# Side-chain swaps in a minibinder against an ABM domain-containing protein

The starting design was an 85-residue helical minibinder that rested its second and fourth helices against an ABM domain-containing protein. It covered a helical stretch of the target and reached onto neighbouring strands. Nothing was measured in a lab: all structures and effects on binding were computed.

Target sequence: MGVIRLTGHMDVPEDRVATVAAALPEHLRLTRAEPGCLRFDIGRDPACPIRFEVDEAFRDRAAFDAHQTRAAGSDWARITAGCTRVYSITEDG

Starting binder: SKDEREFDKALEKVMKELFKKLKDLGNEDALFSVKNMKGMLKGMRKSGHDAKELMSILMRLRKAVLAGDYDTVMAVYKQLLQMTN

Co-folded model of the target and the binder:
Amino acid sequence: MGVIRLTGHMDVPEDRVATVAAALPEHLRLTRAEPGCLRFDIGRDPACPIRFEVDEAFRDRAAFDAHQTRAAGSDWARITAGCTRVYSITEDG
Amino acid sequence: SKDEREFDKALEKVMKELFKKLKDLGNEDALFSVKNMKGMLKGMRKSGHDAKELMSILMRLRKAVLAGDYDTVMAVYKQLLQMTN
Repeated sequence: MGVIRLTGHMDVPEDRVATVAAALPEHLRLTRAEPGCLRFDIGRDPACPIRFEVDEAFRDRAAFDAHQTRAAGSDWARITAGCTRVYSITEDG
Repeated sequence: SKDEREFDKALEKVMKELFKKLKDLGNEDALFSVKNMKGMLKGMRKSGHDAKELMSILMRLRKAVLAGDYDTVMAVYKQLLQMTN
């Protein structure tokens, strides 16, 4: 059984930051309620206000994949479409 | 739009082709991954991602699966993860 971890950041154009920030709490709530979500933290970088730092962990590949499918069709996906993302994904053995 | 309608039709047609090929090969890991990628692509289309970009990704995935290039299949999956979460 391998925990899937995702870390990195998403950069949001300045004119969209307020809208994305307003949408963030619901995305956190919905994701944290998903089966197998162990950690789902997204926060703004105080040194780079357009940057949202991401730190996630899911119980296994199935839980991670289910999250990605739900997220891709979500309001969060619509609100954050086209934002620049840099993620690293690892699986604990 | 025309590009969106073309993508929607291509997504269903291509995925039917890929699922059949992967089932015939008995490659359950690739089948699972490609099924997840269909869900992601469909969601991204509904979320306003550029349909021409999504079509390009779909065709890259198709080519990789038909060629048995599973390193590229996994690269496409990682590309999609960089576009959403």

On binder helix 2, Asn36 hydrogen-bonded to target Asp65, Met40 lay against target Gln68, and Ser47 bonded to the backbone of target Ala72. On binder helix 4, Tyr77 also bonded to target Asp65, while Leu81 sat among target Phe64, Gln68 and Ile89. The binder's last residue, Asn85, made hydrogen bonds with target His27, Glu56 and Gln68.

Each candidate was made from, and compared with, the best design so far, called the baseline. Swaps always refer to binder positions.

## 1. N36T

With N36T applied, predicted binding was greatly enhanced, and this candidate became the baseline. Binder Asn36 had leaned on target Asp65 and hydrogen-bonded to it, and threonine did the same, so the contacts alone do not explain the gain. Perhaps the shorter, branched side chain held its donor in place with less freedom to move.

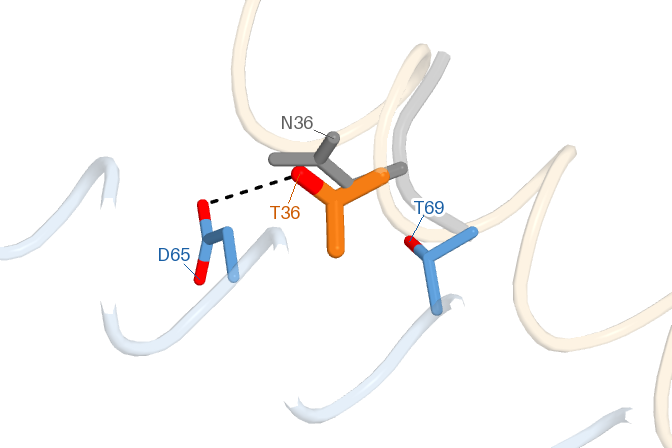
N36T beside target Asp65 and Thr69, with the old side chain in gray, the new one in orange and target residues in blue. Dashes in these pictures mark polar contacts in a single prediction; some don't hold up in repeat predictions, and the text doesn't count them.

## 2. Y77K

The Y77K candidate came next, and its modelled binding was weaker than the baseline's. Binder Tyr77 had rested against target Arg61 and Asp65 while hydrogen-bonding to the aspartate. Lysine formed a salt bridge with that aspartate but brought a positive charge close to the arginine. Repulsion and the loss of the ring probably outweighed the new attraction, and tyrosine stayed.

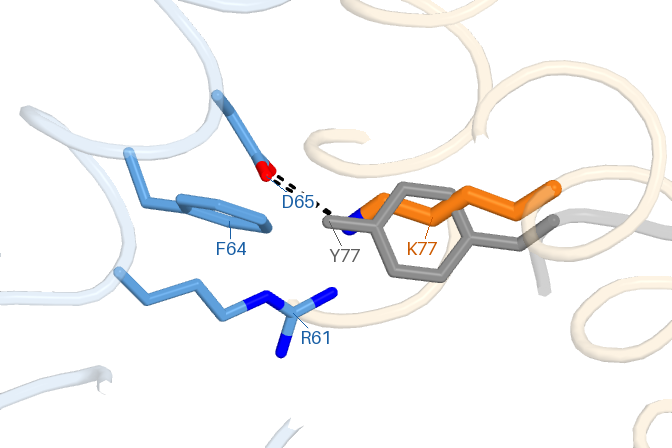
Y77K with target Arg61, Phe64 and Asp65.

## 3. N85H

What N85H did to predicted binding was reduce it sharply. In the baseline, binder Asn85 hydrogen-bonded to target Glu56, His67 and Gln68, touched target Tyr87, and reached target His27 through its backbone. With histidine, the binder could not be placed reliably. A larger, rigid ring may be unable to reproduce the amide's arrangement of donor and acceptor. Asparagine was kept.

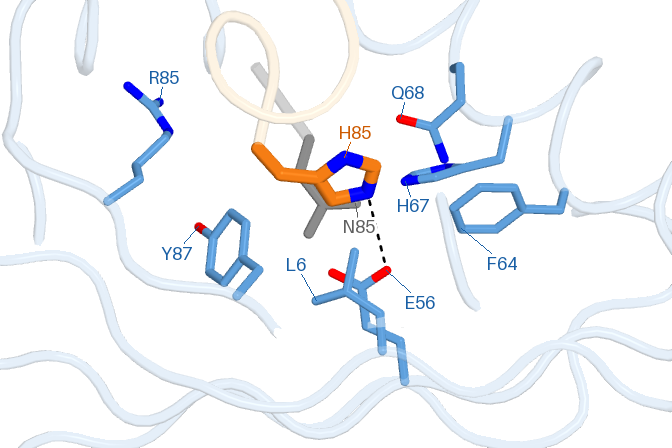
N85H among target residues including Glu56, His67, Gln68 and Tyr87.

## 4. T36Y

Compared with the baseline, the binder carrying T36Y showed a large loss of computed affinity and was dropped. Binder Thr36 had been hydrogen-bonded to target Asp65, whereas tyrosine yielded no trustworthy complex. Tyrosine also offers a hydroxyl, but at the far end of a ring, presumably too far out for a site that accepted asparagine and threonine.

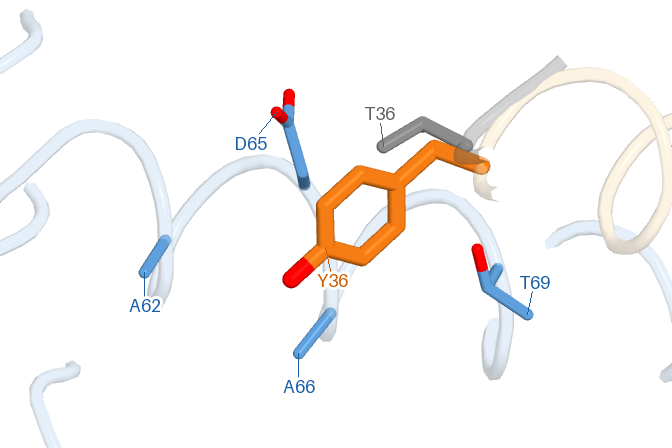
T36Y near target Ala62, Asp65, Ala66 and Thr69.

## 5. S33Q/M40W

The S33Q/M40W candidate was predicted to associate far less readily than the baseline, and neither swap was kept. Binder Ser33 had only grazed target Arg61, while binder Met40 lay on target Gln68. No dependable binding arrangement emerged afterward. Tryptophan may have been too bulky to replace a flexible methionine, but its effect cannot be separated from the glutamine's.

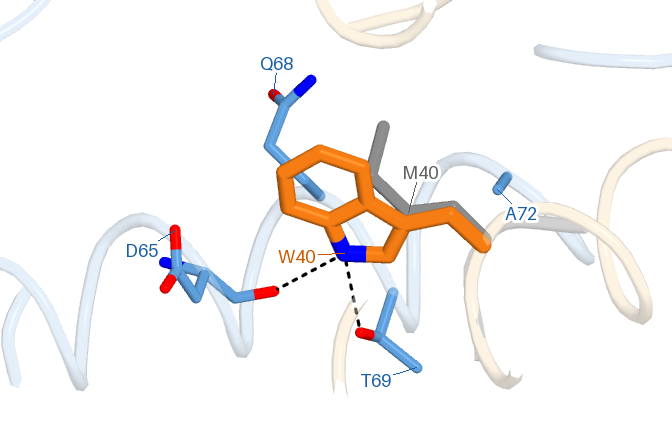
M40W with target Asp65, Gln68, Thr69 and Ala72.

## 6. L81A

With L81A in place, modelled binding was reduced. Binder Leu81 had touched target Phe64, Gln68 and Ile89, but alanine reached only the phenylalanine. The hydrogen bond from binder Thr36 to target Asp65 also disappeared. A methyl group was probably too small to fill this largely hydrophobic patch, and the baseline stood.

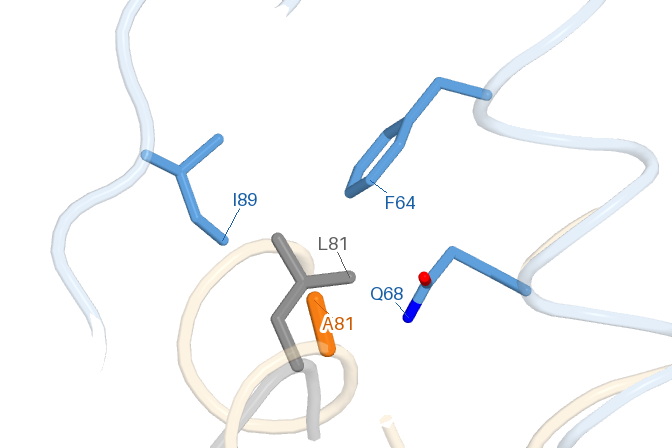
L81A facing target Phe64, Gln68 and Ile89.

## 7. M40T/N85T

For M40T/N85T, predicted binding was much weaker than the baseline's, and the pair was set aside. The swaps replaced the methionine resting on target Gln68 and the asparagine bonded to target Glu56, His67 and Gln68. The resulting complex was too uncertain to interpret. Threonine might have fallen short at either position, or at both.

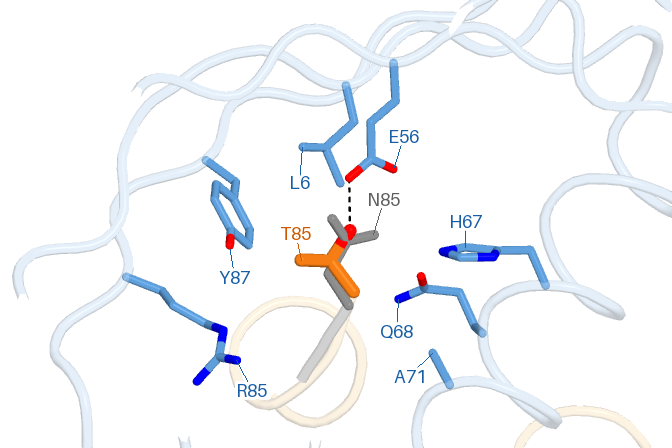
N85T with nearby target residues, including Glu56, His67, Gln68 and Tyr87.

## 8. M40R/S47A

The effect of M40R/S47A was to cut computed binding severely, so the baseline remained. Binder Met40 had covered target Gln68, and binder Ser47 had bonded to the backbone of target Ala72 while touching target Ala77 and Arg78. Arginine added a charge and alanine removed a hydroxyl. With no convincing placement of the binder, it is unclear which mattered more.

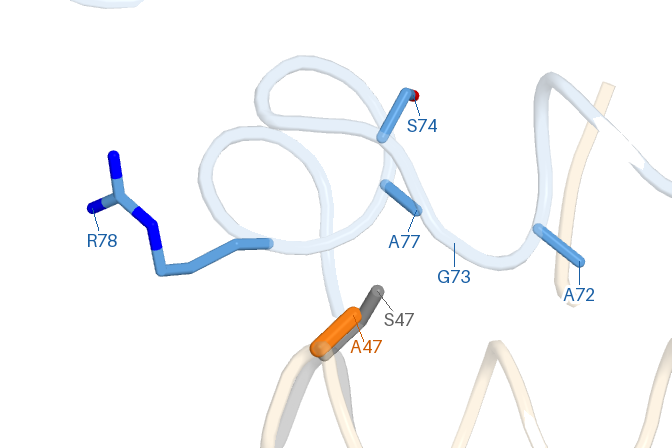
S47A beside target Ala72, Gly73, Ser74, Ala77 and Arg78.

## 9. Y77S

Relative to the baseline, the binder carrying Y77S lost predicted affinity. Serine made no lasting contact where the tyrosine had engaged target Arg61 and Asp65. Binder Met40 gained contact with target Ala72, and the backbone of binder Met83 bonded to target Arg85, but these apparently did not compensate. Together with Y77K, this suggests that the ring's reach and surface mattered. Tyrosine was retained.

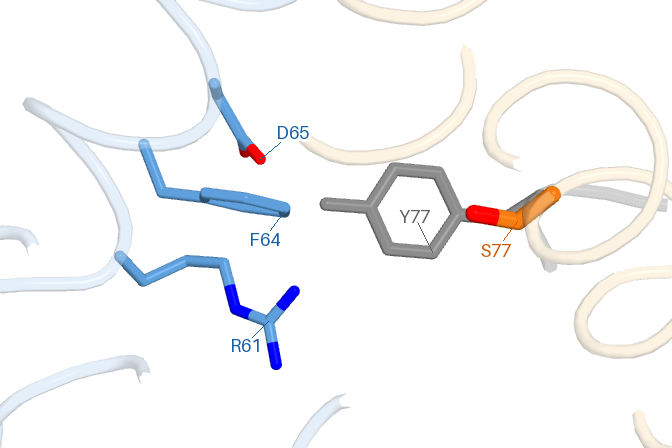
Y77S next to target Arg61, Phe64 and Asp65.

## 10. S47H

The S47H candidate was expected to bind far less readily than the baseline and was discarded. Binder Ser47 had tucked against target Ala77 and Arg78, within hydrogen-bonding distance of the target backbone at Ala72. Histidine left the binder without a well-defined position, possibly because its ring needed more room than this spot offered.

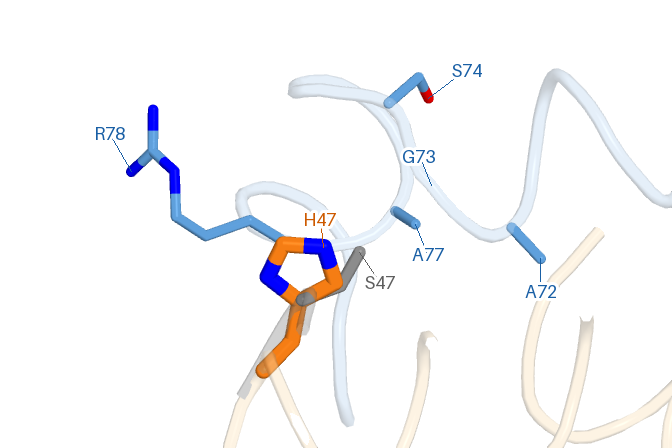
S47H with target Ala72, Gly73, Ser74, Ala77 and Arg78.

## 11. G43S/N85I

With G43S/N85I applied, predicted binding fell steeply, and neither swap was carried forward. Binder Gly43 had just brushed target Ala72 and Gly73, while binder Asn85 bonded to target Glu56, His67 and Gln68. No reliable complex was obtained. Isoleucine's side chain cannot form hydrogen bonds, and serine may have crowded the target, but neither swap was tried alone.

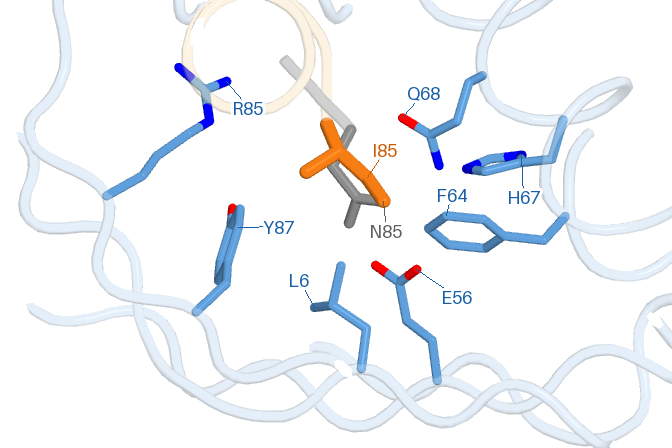
N85I among target residues including Glu56, Phe64, His67, Gln68 and Tyr87.

## 12. L81I

Next was L81I, whose modelled binding was stronger, making it the new baseline. Like leucine, isoleucine touched target Phe64, Gln68 and Ile89. The differences appeared nearby: the backbones of binder Met83 and Asn85 gained hydrogen bonds to target Arg85. Binder Asn85 also settled against target Gln68 and lost its bond to target His27, while binder His49 eased away from target Ala81. Unlike alanine, isoleucine preserved the hydrophobic bulk, and its different branching may have seated the end of the helix better.

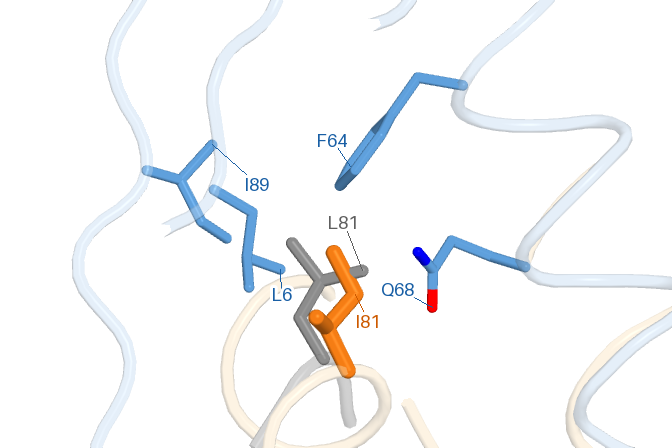
L81I with target Leu6, Phe64, Gln68 and Ile89.

## 13. F32L

F32L did essentially nothing to predicted binding, and the baseline kept its phenylalanine. Binder Phe32 had lain across target Arg61, Ala62 and Asp65, whereas leucine made no persistent contact. That ring apparently contributed little, a reminder that a visible contact need not be an important one.

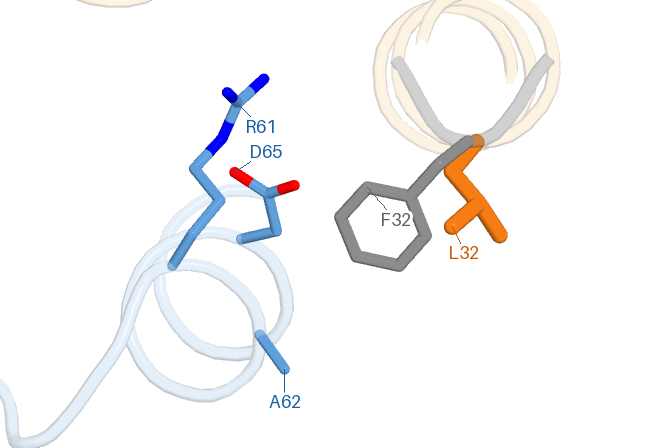
F32L near target Arg61, Ala62 and Asp65.

## 14. S47V

Compared with the baseline, the binder carrying S47V gained computed affinity, and the swap was adopted. Valine gave up serine's hydrogen bond to the backbone of target Ala72, kept contact with target Ala77 and Arg78, and added target Gly73. Binder Met40 now touched target Ala72, although binder Thr84 lost a backbone bond to target Arg85. A compact nonpolar group seemingly suited this surface better than either a hydroxyl or histidine's larger ring.

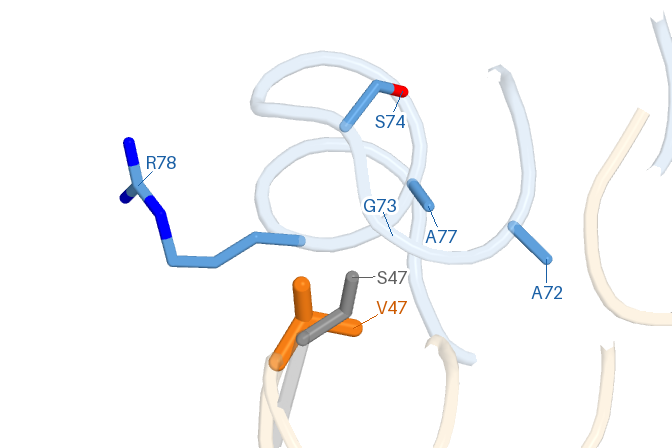
S47V alongside target Ala72, Gly73, Ser74, Ala77 and Arg78.

## 15. H49F/K78F

The H49F/K78F candidate was predicted to associate more readily and became the baseline. In a binder loop, His49 had scarcely reached target Ala81, but phenylalanine rested on target Ala77 and Ala81. On binder helix 4, Lys78 had lacked a steady partner, and its replacement met target Tyr87 and Ile89.

Binder Met44 also gained packing and a backbone-to-backbone hydrogen bond with target Ala72, and the backbone of binder Gln82 bonded to target Arg85. Covering more nonpolar surface plausibly helped, though neither swap can be credited alone.

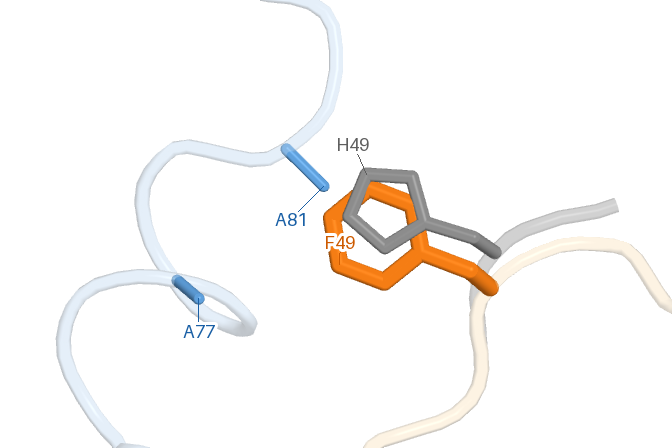
H49F beside target Ala77 and Ala81.

## 16. V47L/T84Y

With V47L/T84Y applied, modelled binding was greatly reduced, and the baseline stood. Leucine kept valine's contacts with target Gly73 and Arg78 and added target Ala77. Binder Thr84 had touched target Ala72 and Ala77. Tyrosine retained these, spread onto target Gln68 and Ala71, and made hydrogen bonds to target Gln68 and, through its backbone, target Arg85.

Elsewhere, binder Met44 stopped packing against target Ala72, binder Phe49 left target Ala77, and binder Gln82 lost its backbone bond to target Arg85. One or both larger side chains may have gained contacts by propping their neighbours away from the target.

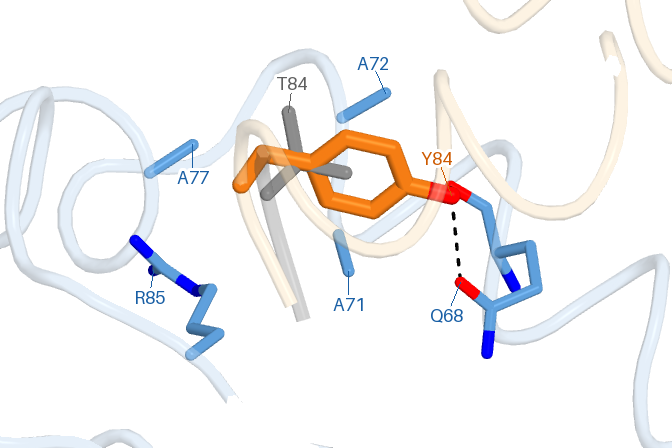
T84Y with target Gln68, Ala71, Ala72, Ala77 and Arg85.

## The best design

Candidate 15 was the best overall, carrying N36T/S47V/H49F/K78F/L81I. Its predicted binding was far better than the starting design's, and its interface was modelled with confidence.

Final binder: SKDEREFDKALEKVMKELFKKLKDLGNEDALFSVKTMKGMLKGMRKVGFDAKELMSILMRLRKAVLAGDYDTVMAVYFQLIQMTN

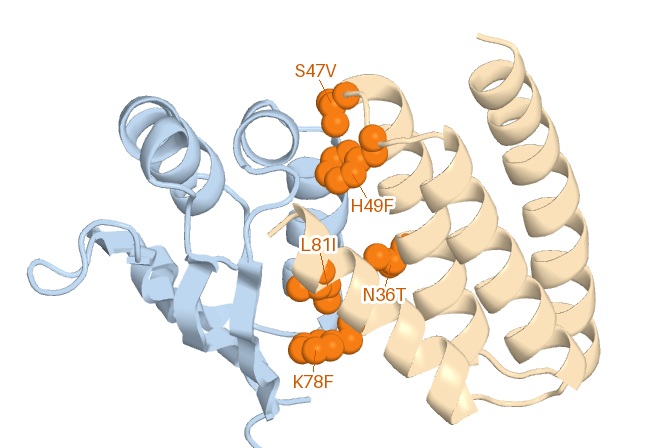
The whole final complex, with the target in pale blue, the binder in pale orange and side chains that differ from the start as orange spheres.

## What this target wants from a binder

The predictions favor closely fitted hydrogen-bonding groups at the polar sites. On the binder, that means threonine at 36 for target Asp65, tyrosine at 77 for target Arg61 and Asp65, and asparagine at 85 for target Glu56, His67 and Gln68.

Around these, they favor nonpolar side chains of matching size: isoleucine at binder position 81 against target Phe64 and Ile89, and valine at 47 against target Gly73 and Arg78. Phenylalanines at binder positions 49 and 78 were favored as a pair, the first covering target Ala77 and Ala81 and the second target Tyr87 and Ile89. Binder Met40 and Thr84 seem worth keeping, though they were only changed alongside other residues, while position 32 tolerated leucine.

The predictions argue against tyrosine at binder position 36, histidine at 47 or 85, trimming 77 or 81 to a small residue, and placing lysine beside target Arg61. They also disfavor enlarging binder positions 47 and 84 together, where extra local contacts came with losses elsewhere in the interface.